# Editing a nanobody against a DUF5678 domain-containing protein

The starting design was a nanobody that laid its CDR3 loop along a strand of its target, a DUF5678 domain-containing protein. All structures and outcomes here were predicted by computer, not measured, and real binding may differ.

Target sequence: MSKSHDWIEKERKTLRKKYPEKVILVCESKVVKVFDTPANIQEVFKEADKICGEKDWSWAYISATEERMILWH

Starting nanobody: EVQLVESGGGVVQPGGSLRLSCAASGFTVSDNIMYWYRQAAGIERELIAAIFPLGRTYYVDSVKGRFTISRDNSENTMYLQMNSLRAEDTGLYYCARSPGSYVGGGYSGSKPYSWGQGTLVTVSS

Predicted starting complex, target first:
Amino acid sequence: MSKSHDWIEKERKTLRKKYPEKVILVCESKVVKVFDTPANIQEVFKEADKICGEKDWSWAYISATEERMILWH
Amino acid sequence: EVQLVESGGGVVQPGGSLRLSCAASGFTVSDNIMYWYRQAAGIERELIAAIFPLGRTYYVDSVKGRFTISRDNSENTMYLQMNSLRAEDTGLYYCARSPGSYVGGGYSGSKPYSWGQGTLVTVSS
């Protein structure tokens, strides 16, 4: 698991408060860009490479509610 | 000992079809977000398709309706069926993976970080 992915999971409660129904882009344990939904995954990945460069990065879609999701790893 | 091995590339005429395979070892394909990227000469790799652990798929507009991503979990292999091929589809095709997560009210994923060597697709008349 990447450090950015782990950070998102750790901070998910706070992130839901700040960015409900958004797609966020994270590198170096900070949100570096926010996208309105629906977002284009190709655009998100392109921006991630541009902003974060060689650094590890993660994205997340943040639901405003705690609707049930099937959680699989 | 993670490996991704692409195969199935070749030379086809416009309008033709190819099926690419991505044989995986060292991880379970269905537990990961799996991707197809392509790279044309002189251009950075671009994401073209993805399949998520629960089976949801994504395609860029330029391939939507022509390409189909799928997987066979018993073979731990991902596929890309490419139909109605065009000259602009020419390039080196890579598969990649990253872990994905579906946590209470959201989805997340990370930068792809395991890559295959690529398989070349050439569409020319």
């Amino acid at each position: 698991m990447s450090k950015s992915h782990d950070w998102i999971e750790k901070e998910r409660k706070t992130l839901r408060k700040k960015y409900p129904e958004k797609v966020i882009l994270v590198c170096e344990s900070k949100v570096v860009k926010v996208f309105d939904t629906p977002a284009n995954i190709q655009e998100v990945f392109k921006e991630a490479d541009k902003i974060c460069g060689e650094k590890d990065w993660s994205w997340a879609y943040i639901s405003a509610t705690e609707e049930r999701m099937i959680l699989w790893h | 000992e993670v490996q991704l091995v692409e195969s199935g590339g070749g030379v086809v005429q416009p309008g033709g079809s190819l099926r690419l395979s991505c044989a995986a070892s060292g991880f379970t394909v269905s537990d990961n977000i799996m991707y197809w990227y392509r790279q044309a000469a002189g251009i950075e790799r671009e994401l073209i398709a993805a399949i998520f652990p629960l089976g949801r798929t994504y395609y860029v507009d330029s391939v939507k309706g022509r390409f189909t991503i799928s997987r066979d979990n018993s073979e731990n292999t991902m596929y890309l069926q490419m139909n109605s091929l065009r000259a602009e589809d020419t390039g080196l095709y890579y598969c990649a993976r990253s872990p994905g997560s579906y946590v209470g009210g959201g989805y997340s994923g990370s930068k792809p970080y395991s890559w295959g060597q690529g398989t070349l697709v050439t569409v020319s008349s």

Numbering runs sequentially along each chain, not by an antibody scheme. Binder Gly105, Tyr107, Gly109 and Lys111 formed backbone-to-backbone hydrogen bonds with target Ser63, Tyr61, Trp59 and Trp57, respectively. CDR3 also met the target helix spanning His5 to Arg16, while CDR1, CDR2 and framework residues met another target helix at Ile41, Gln42 and Phe45.

Each trial edited the best design so far, called the reference, and was compared with it.

## Trial 1: Tyr35Val/Ser110Phe

In the binder, Tyr35 of CDR1 rested against target Phe45, and Ser110 of CDR3 against target Ser58. Predicted binding worsened sharply.

The variant could not be placed reliably on the target. Lost aromatic packing or crowding beside the strand could have been responsible.

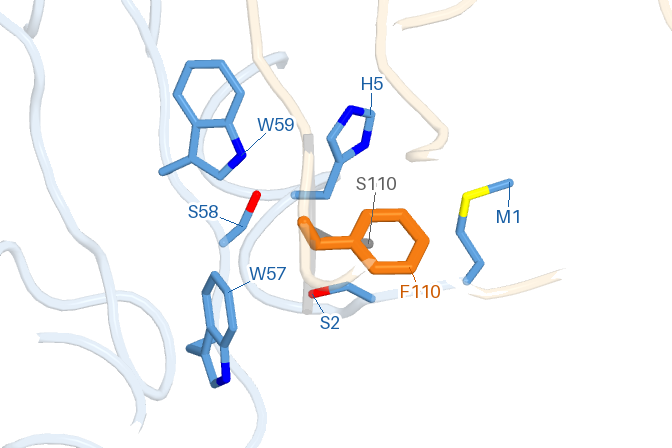
Ser110Phe near target His5, Trp57 and Ser58, with the old side chain gray, the new one orange and target residues blue. Here and below, any dashes link polar atoms that lie close in one sampled model; the text counts only contacts that most of the models share.

## Trial 2: Gly109Glu

Gly109 in CDR3 paired its backbone with target Trp59. The variant was predicted to bind far worse.

No dependable pose emerged. A plausible inference is that this closely paired position had little room for a side chain, especially a charged one.

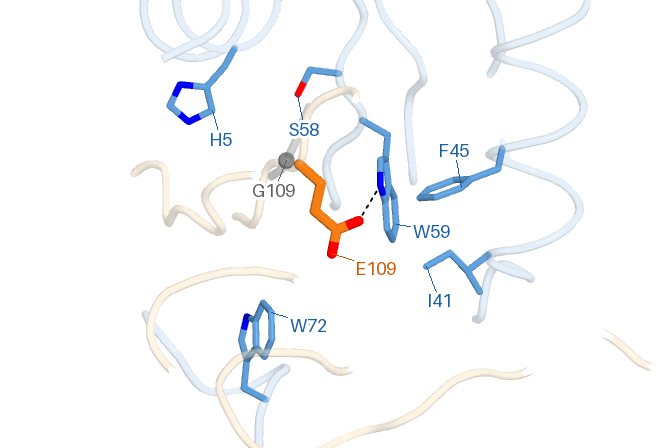
Gly109Glu near target Phe45, Ser58 and Trp59.

## Trial 3: Tyr58Ser/Gly104Val/Ser108Gly

Tyr58 in CDR2 touched target Ile41. In CDR3, the Gly104 backbone hydrogen-bonded to target Arg16, while Ser108 bonded to target His5 and touched Ala60. The combination was likely a wash and was not kept.

Ser58 of the binder still reached target Ile41, Val104 met target Arg12 and Glu66, and Gly108 made only glancing contact. The new packing may have offset lost hydrogen bonds, including those from the framework to target Gln42.

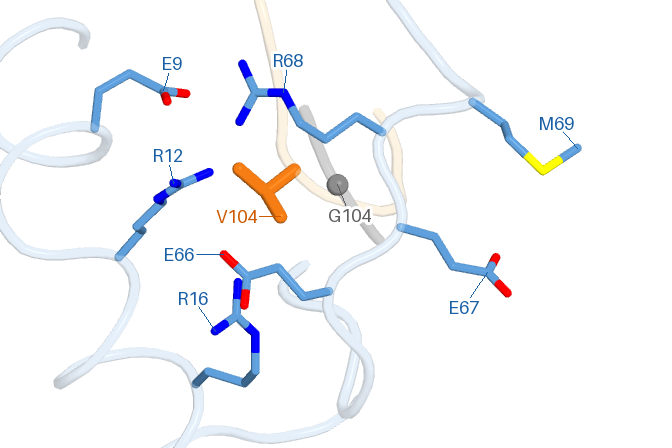
Gly104Val near target Arg12, Arg16 and Glu66.

## Trial 4: Arg56Tyr/Gly106Phe/Ser108Ile

Arg56 in CDR2 had no stable partner. In CDR3, Gly106 only grazed the target, and Ser108 contacted target His5 and Ala60. These edits seemed to help modelled binding, and the variant became the reference.

Tyr56 lay against target Trp72 and hydrogen-bonded to its backbone. Phe106 settled among target Ile8, Arg12, Leu15, Arg16 and Ile62, while Ile108 met target His5 and Ile8. Covering nonpolar surface between helix and strand probably helped, since even arginine offers a hydrocarbon stem to pack against, but no single edit can be credited.

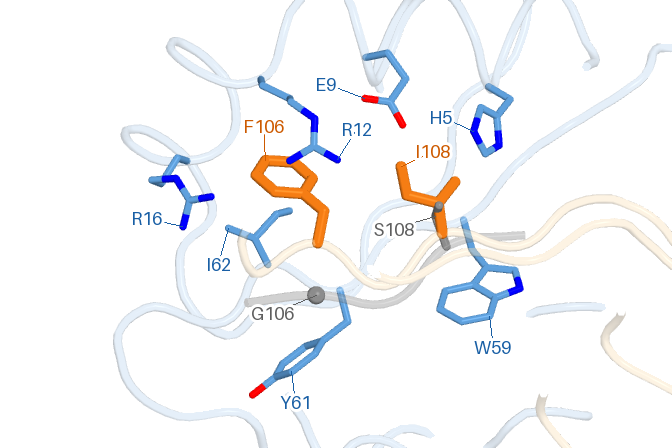
Gly106Phe/Ser108Ile near target His5, Arg12, Arg16 and Ile62.

## Trial 5: Pro53Phe

Pro53 in CDR2 made no lasting contact with the target. With Pro53Phe installed, the nanobody was predicted to be a superior binder, and the edit was carried forward.

Phe53 made no lasting contact either, although binder Ser101 gained a hydrogen bond to target His5. The contacts at the edited position did not explain the gain.

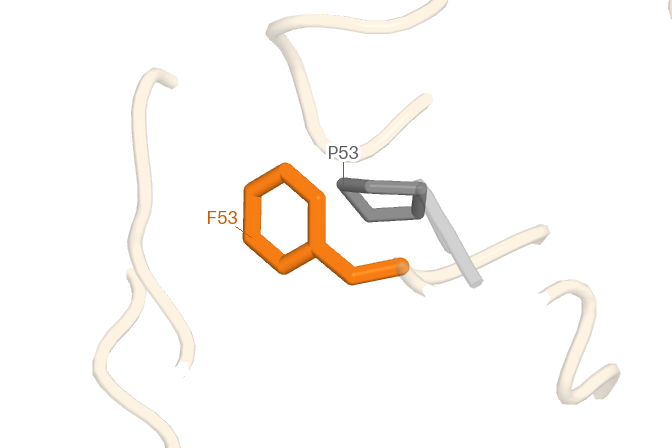
Pro53Phe, with no target residue close enough to be drawn.

## Trial 6: Phe106Gln/Gly109Tyr/Ser110Leu

Within CDR3, Phe106 lay between the target's helix and Ile62, Gly109 paired with target Trp59, and Ser110 hydrogen-bonded to target Ser58. The computed result was a large loss relative to the reference.

Gln106 bonded to the backbone of target Arg12 but no longer covered Ile8, Leu15 or Arg16. Leu110 met target Met1, Ser2 and His5. Tyr109 kept the backbone pairing and leaned on target Trp59, which binder Tyr107 stopped touching. Both reduced nonpolar coverage and crowding may have contributed.

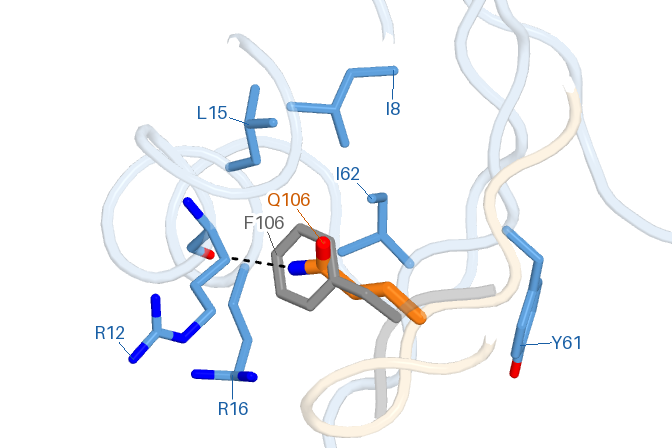
Phe106Gln near target Ile8, Arg12, Leu15 and Ile62.

## Trial 7: Tyr107Trp/Ser110Gly

Tyr107 in CDR3 sat against target Trp59, Tyr61, Met69 and Leu71, and Ser110 bonded to target Ser58. Predicted binding improved, and both edits entered the reference.

Trp107 kept the same partners and backbone bond, while Gly110 only brushed the strand. The larger ring may have filled the hydrophobic patch better, or glycine may have eased the loop's fit.

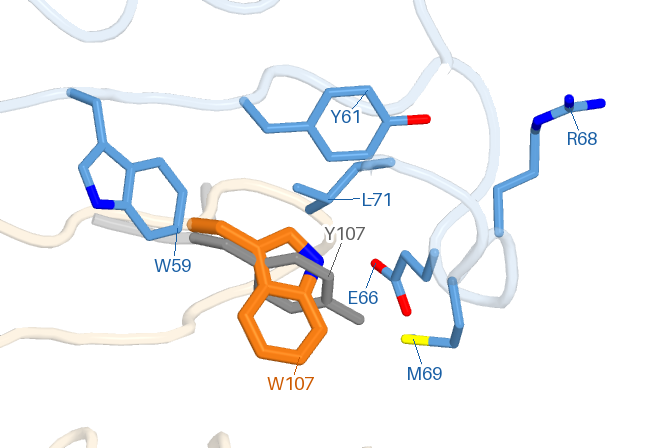
Tyr107Trp near target Trp59, Tyr61, Met69 and Leu71.

## Trial 8: Tyr35Phe/Gly110Asp

Binder Tyr35 touched target Phe45, while Gly110 skimmed target Trp57, Ser58 and Trp59. The variant was expected to bind about equally, so the reference stayed.

Phe35 preserved the contact with target Phe45, suggesting that the ring mattered more than the hydroxyl. Asp110 hydrogen-bonded to target His5, Ser58 and the Ser2 backbone. Such bonds may merely repay the cost of stripping water from a charged group.

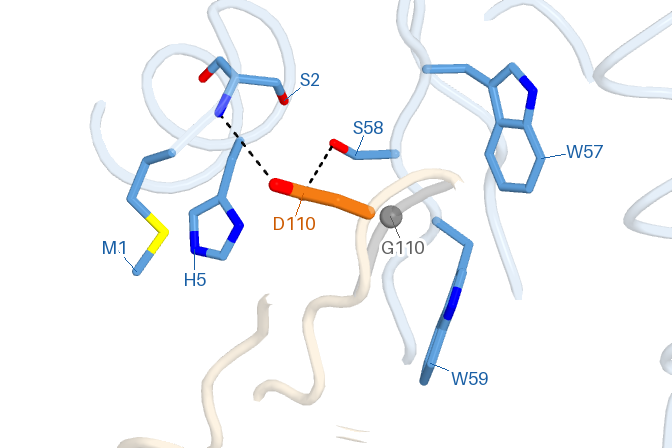
Gly110Asp near target Ser2, His5 and Ser58.

## Trial 9: Tyr58Met/Tyr102Phe/Gly109Phe

Tyr58 in CDR2 contacted target Ile41 and His73. In CDR3, Tyr102 scarcely reached target Glu66, and Gly109 paired with target Trp59. The set was likely a major setback.

Met58 retained only target Ile41, and Phe102 met target Arg68. Phe109 kept its backbone bond and pressed on target Trp59, which lost contact with binder Ile33 and Phe52. As in trial 6, a ring here may have displaced other partners of that tryptophan.

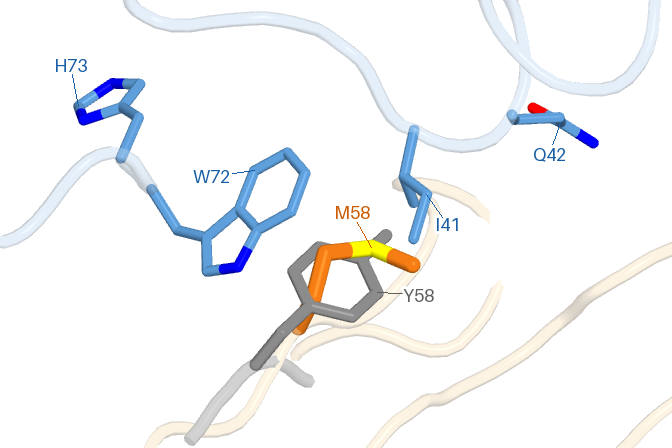
Tyr58Met near target Ile41, Gln42 and His73.

## Trial 10: Tyr35Arg

Tyr35 in CDR1 lay against Phe45 on a target helix. The edit seemed to hurt modelled binding badly.

Arg35 still reached target Phe45, but binder Pro112 lost that contact, and binder Pro99 left target Met1. A flexible, charged side chain was probably a poor substitute for a ring in this nonpolar cluster.

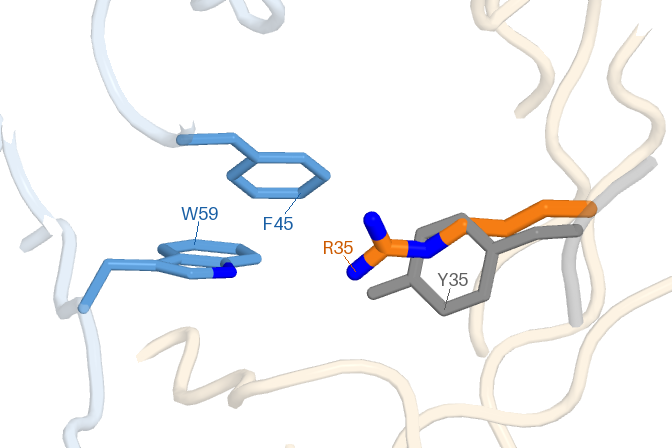
Tyr35Arg near target Phe45 and Trp59.

## Trial 11: Gly109Tyr/Lys111Val

In CDR3, Gly109 paired with target Trp59, while Lys111 both paired with and rested on target Trp57. With these edits installed, the nanobody was predicted to be a far inferior binder.

Its position on the target was too uncertain to assign contacts. The result fitted a need for glycine at binder position 109, although Val111 may have shared the blame.

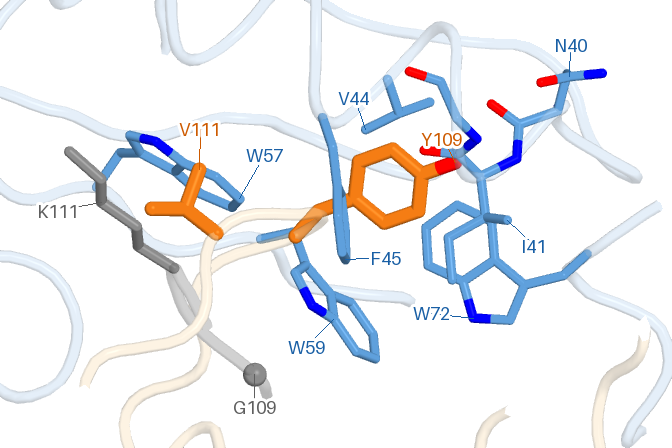
Gly109Tyr/Lys111Val laid onto the earlier design's pose, near target Phe45, Trp57 and Trp59.

## Trial 12: Phe52Met

Phe52 in CDR2 touched both Trp59 and Trp72 of the target. For predicted binding, the result was a loss relative to the reference.

Met52 held only target Trp72, and binder Tyr58 lost target His73. A broad, rigid ring apparently bridged the tryptophans better than a flexible chain did.

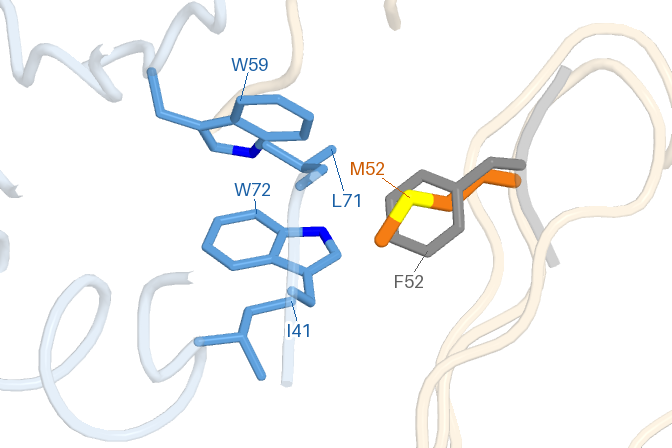
Phe52Met near target Trp59, Leu71 and Trp72.

## Trial 13: Tyr56Glu/Ile108Pro

In this reference, Tyr56 of CDR2 rested on target Met69, and Ile108 of CDR3 on target His5, Ile8 and Glu9. Computed binding worsened greatly.

Glu56 formed a salt bridge with target Arg68, but Pro108 kept only target His5, and binder Trp107 lost target Trp59. Proline restricts the backbone and may have distorted the paired segment, though its effect was not isolated.

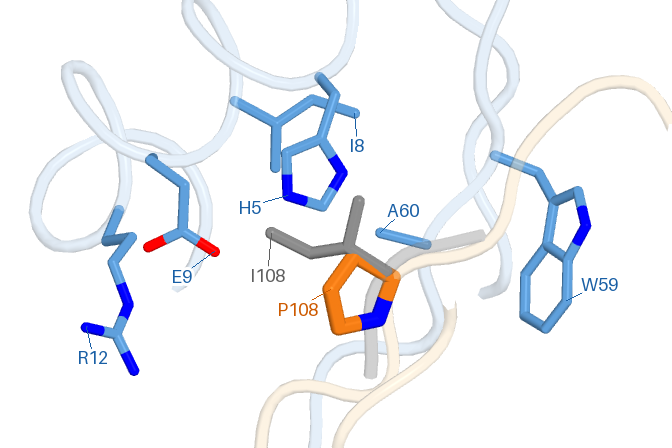
Ile108Pro near target His5, Ile8 and Glu9.

## Trial 14: Tyr56Ser/Phe106Trp

Binder Tyr56 touched target Met69, and Phe106 nestled among target Ile8, Arg12, Leu15 and Ile62. The variant was predicted to bind worse.

Ser56 found no regular partner, while Trp106 kept the old contacts and added target Arg16. The cost could have come from the missing CDR2 ring, an oversized CDR3 ring, or both.

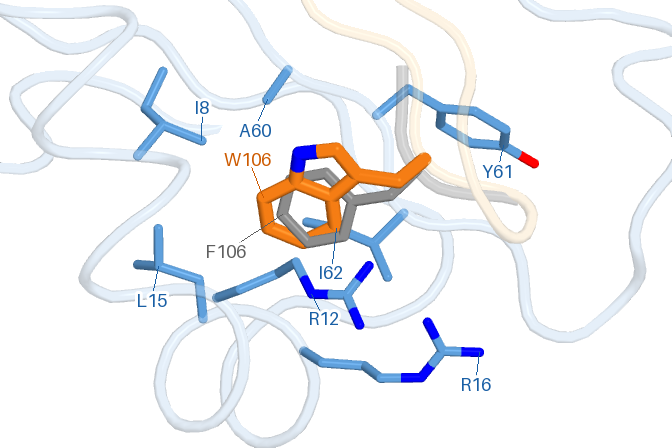
Phe106Trp near target Ile8, Arg12, Leu15, Arg16 and Ile62.

## Trial 15: Gly110Phe

Gly110 in CDR3 made only faint contact around target Ser58. The edit was likely a setback.

Phe110 reached target His5, but binder Ser101 and Ile108 both lost target Glu9. The bulky ring may have nudged the loop out of its fit against the helix.

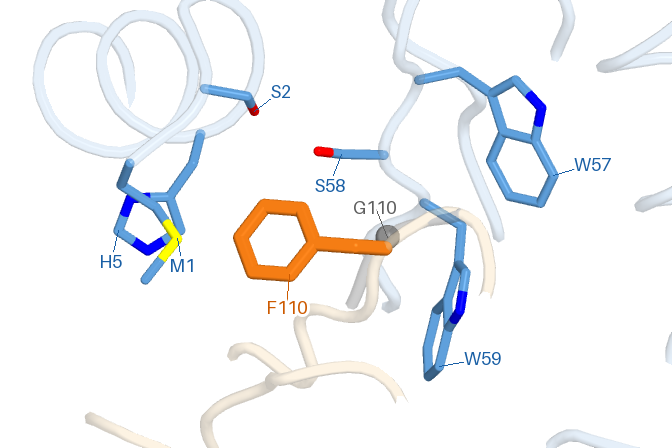
Gly110Phe near target Met1, His5 and Ser58.

## Trial 16: Tyr56Phe/Ser101Leu

Tyr56 in CDR2 contacted target Met69, and Ser101 in CDR3 hydrogen-bonded to target Glu9. The pair seemed to hurt predicted binding.

Phe56 kept its partner, while Leu101 lay against target Glu9 without the hydrogen bond. Placing a nonpolar group beside a carboxylate was a plausible cost, though the missing tyrosine hydroxyl may also have mattered.

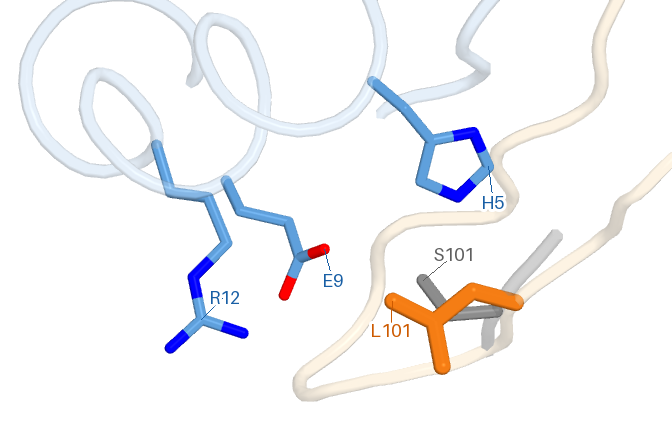
Ser101Leu near target His5, Glu9 and Arg12.

## Trial 17: Phe52Met/Ile108Asp

Binder Phe52 bridged target Trp59 and Trp72, and Ile108 covered target His5, Ile8 and Glu9. With both edits installed, the nanobody was expected to be a much poorer binder.

Met52 again lost target Trp59. Asp108 hydrogen-bonded to target His5 and formed a salt bridge with Arg12, but also sat against the target's nonpolar Ile8 and Ala60. The drop exceeded that of Phe52Met alone, suggesting that partly burying a charge cost more than the new bonds returned.

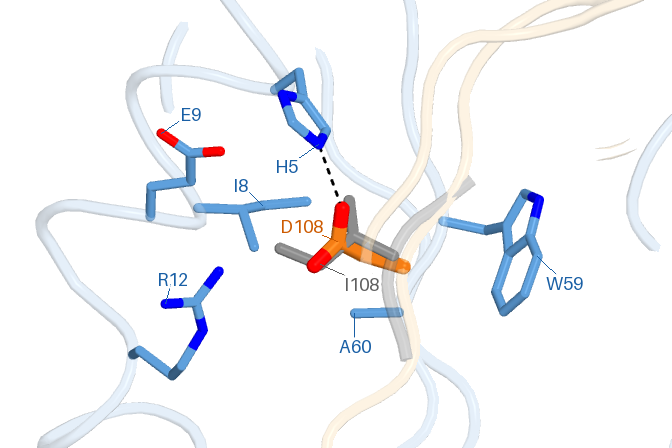
Ile108Asp near target His5, Ile8, Arg12 and Ala60.

## The final design

The best design came from trial 7 and carried Pro53Phe/Arg56Tyr/Gly106Phe/Tyr107Trp/Ser108Ile/Ser110Gly. It was predicted to bind far better than the start, and its interface was modelled with confidence.

Final nanobody: EVQLVESGGGVVQPGGSLRLSCAASGFTVSDNIMYWYRQAAGIERELIAAIFFLGYTYYVDSVKGRFTISRDNSENTMYLQMNSLRAEDTGLYYCARSPGSYVGGFWIGGKPYSWGQGTLVTVSS

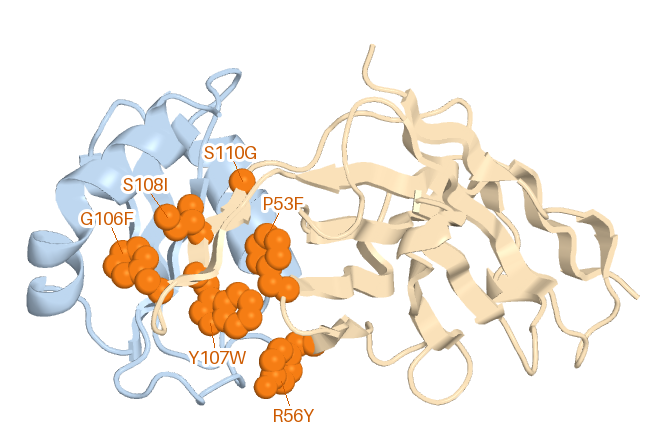
The final complex, with the target pale blue, the binder pale orange and side chains that differ from the start as orange spheres.

## What this target wants from a binder

The predictions favored a CDR3 paired backbone to backbone with target Trp57, Trp59, Tyr61 and Ser63, with hydrophobic side chains on either side. Binder Phe106 and Ile108 covered the target helix around Ile8, while Trp107 covered target Trp59, Tyr61, Met69 and Leu71. Every variant that replaced binder Gly109 fared far worse. A small residue appeared to suit binder position 110, and a hydrogen-bonding serine position 101.

Elsewhere on the binder, the predictions favored aromatic rings at position 35 against target Phe45, at 52 across target Trp59 and Trp72, and less certainly at 56 near target Met69. Binder Phe53 helped without steady contact.

They disfavored bulk at binder positions 109 and 110, arginine at 35, methionine at 52, and variants with proline or aspartate at 108. New salt bridges did not rescue designs that gave up nonpolar packing.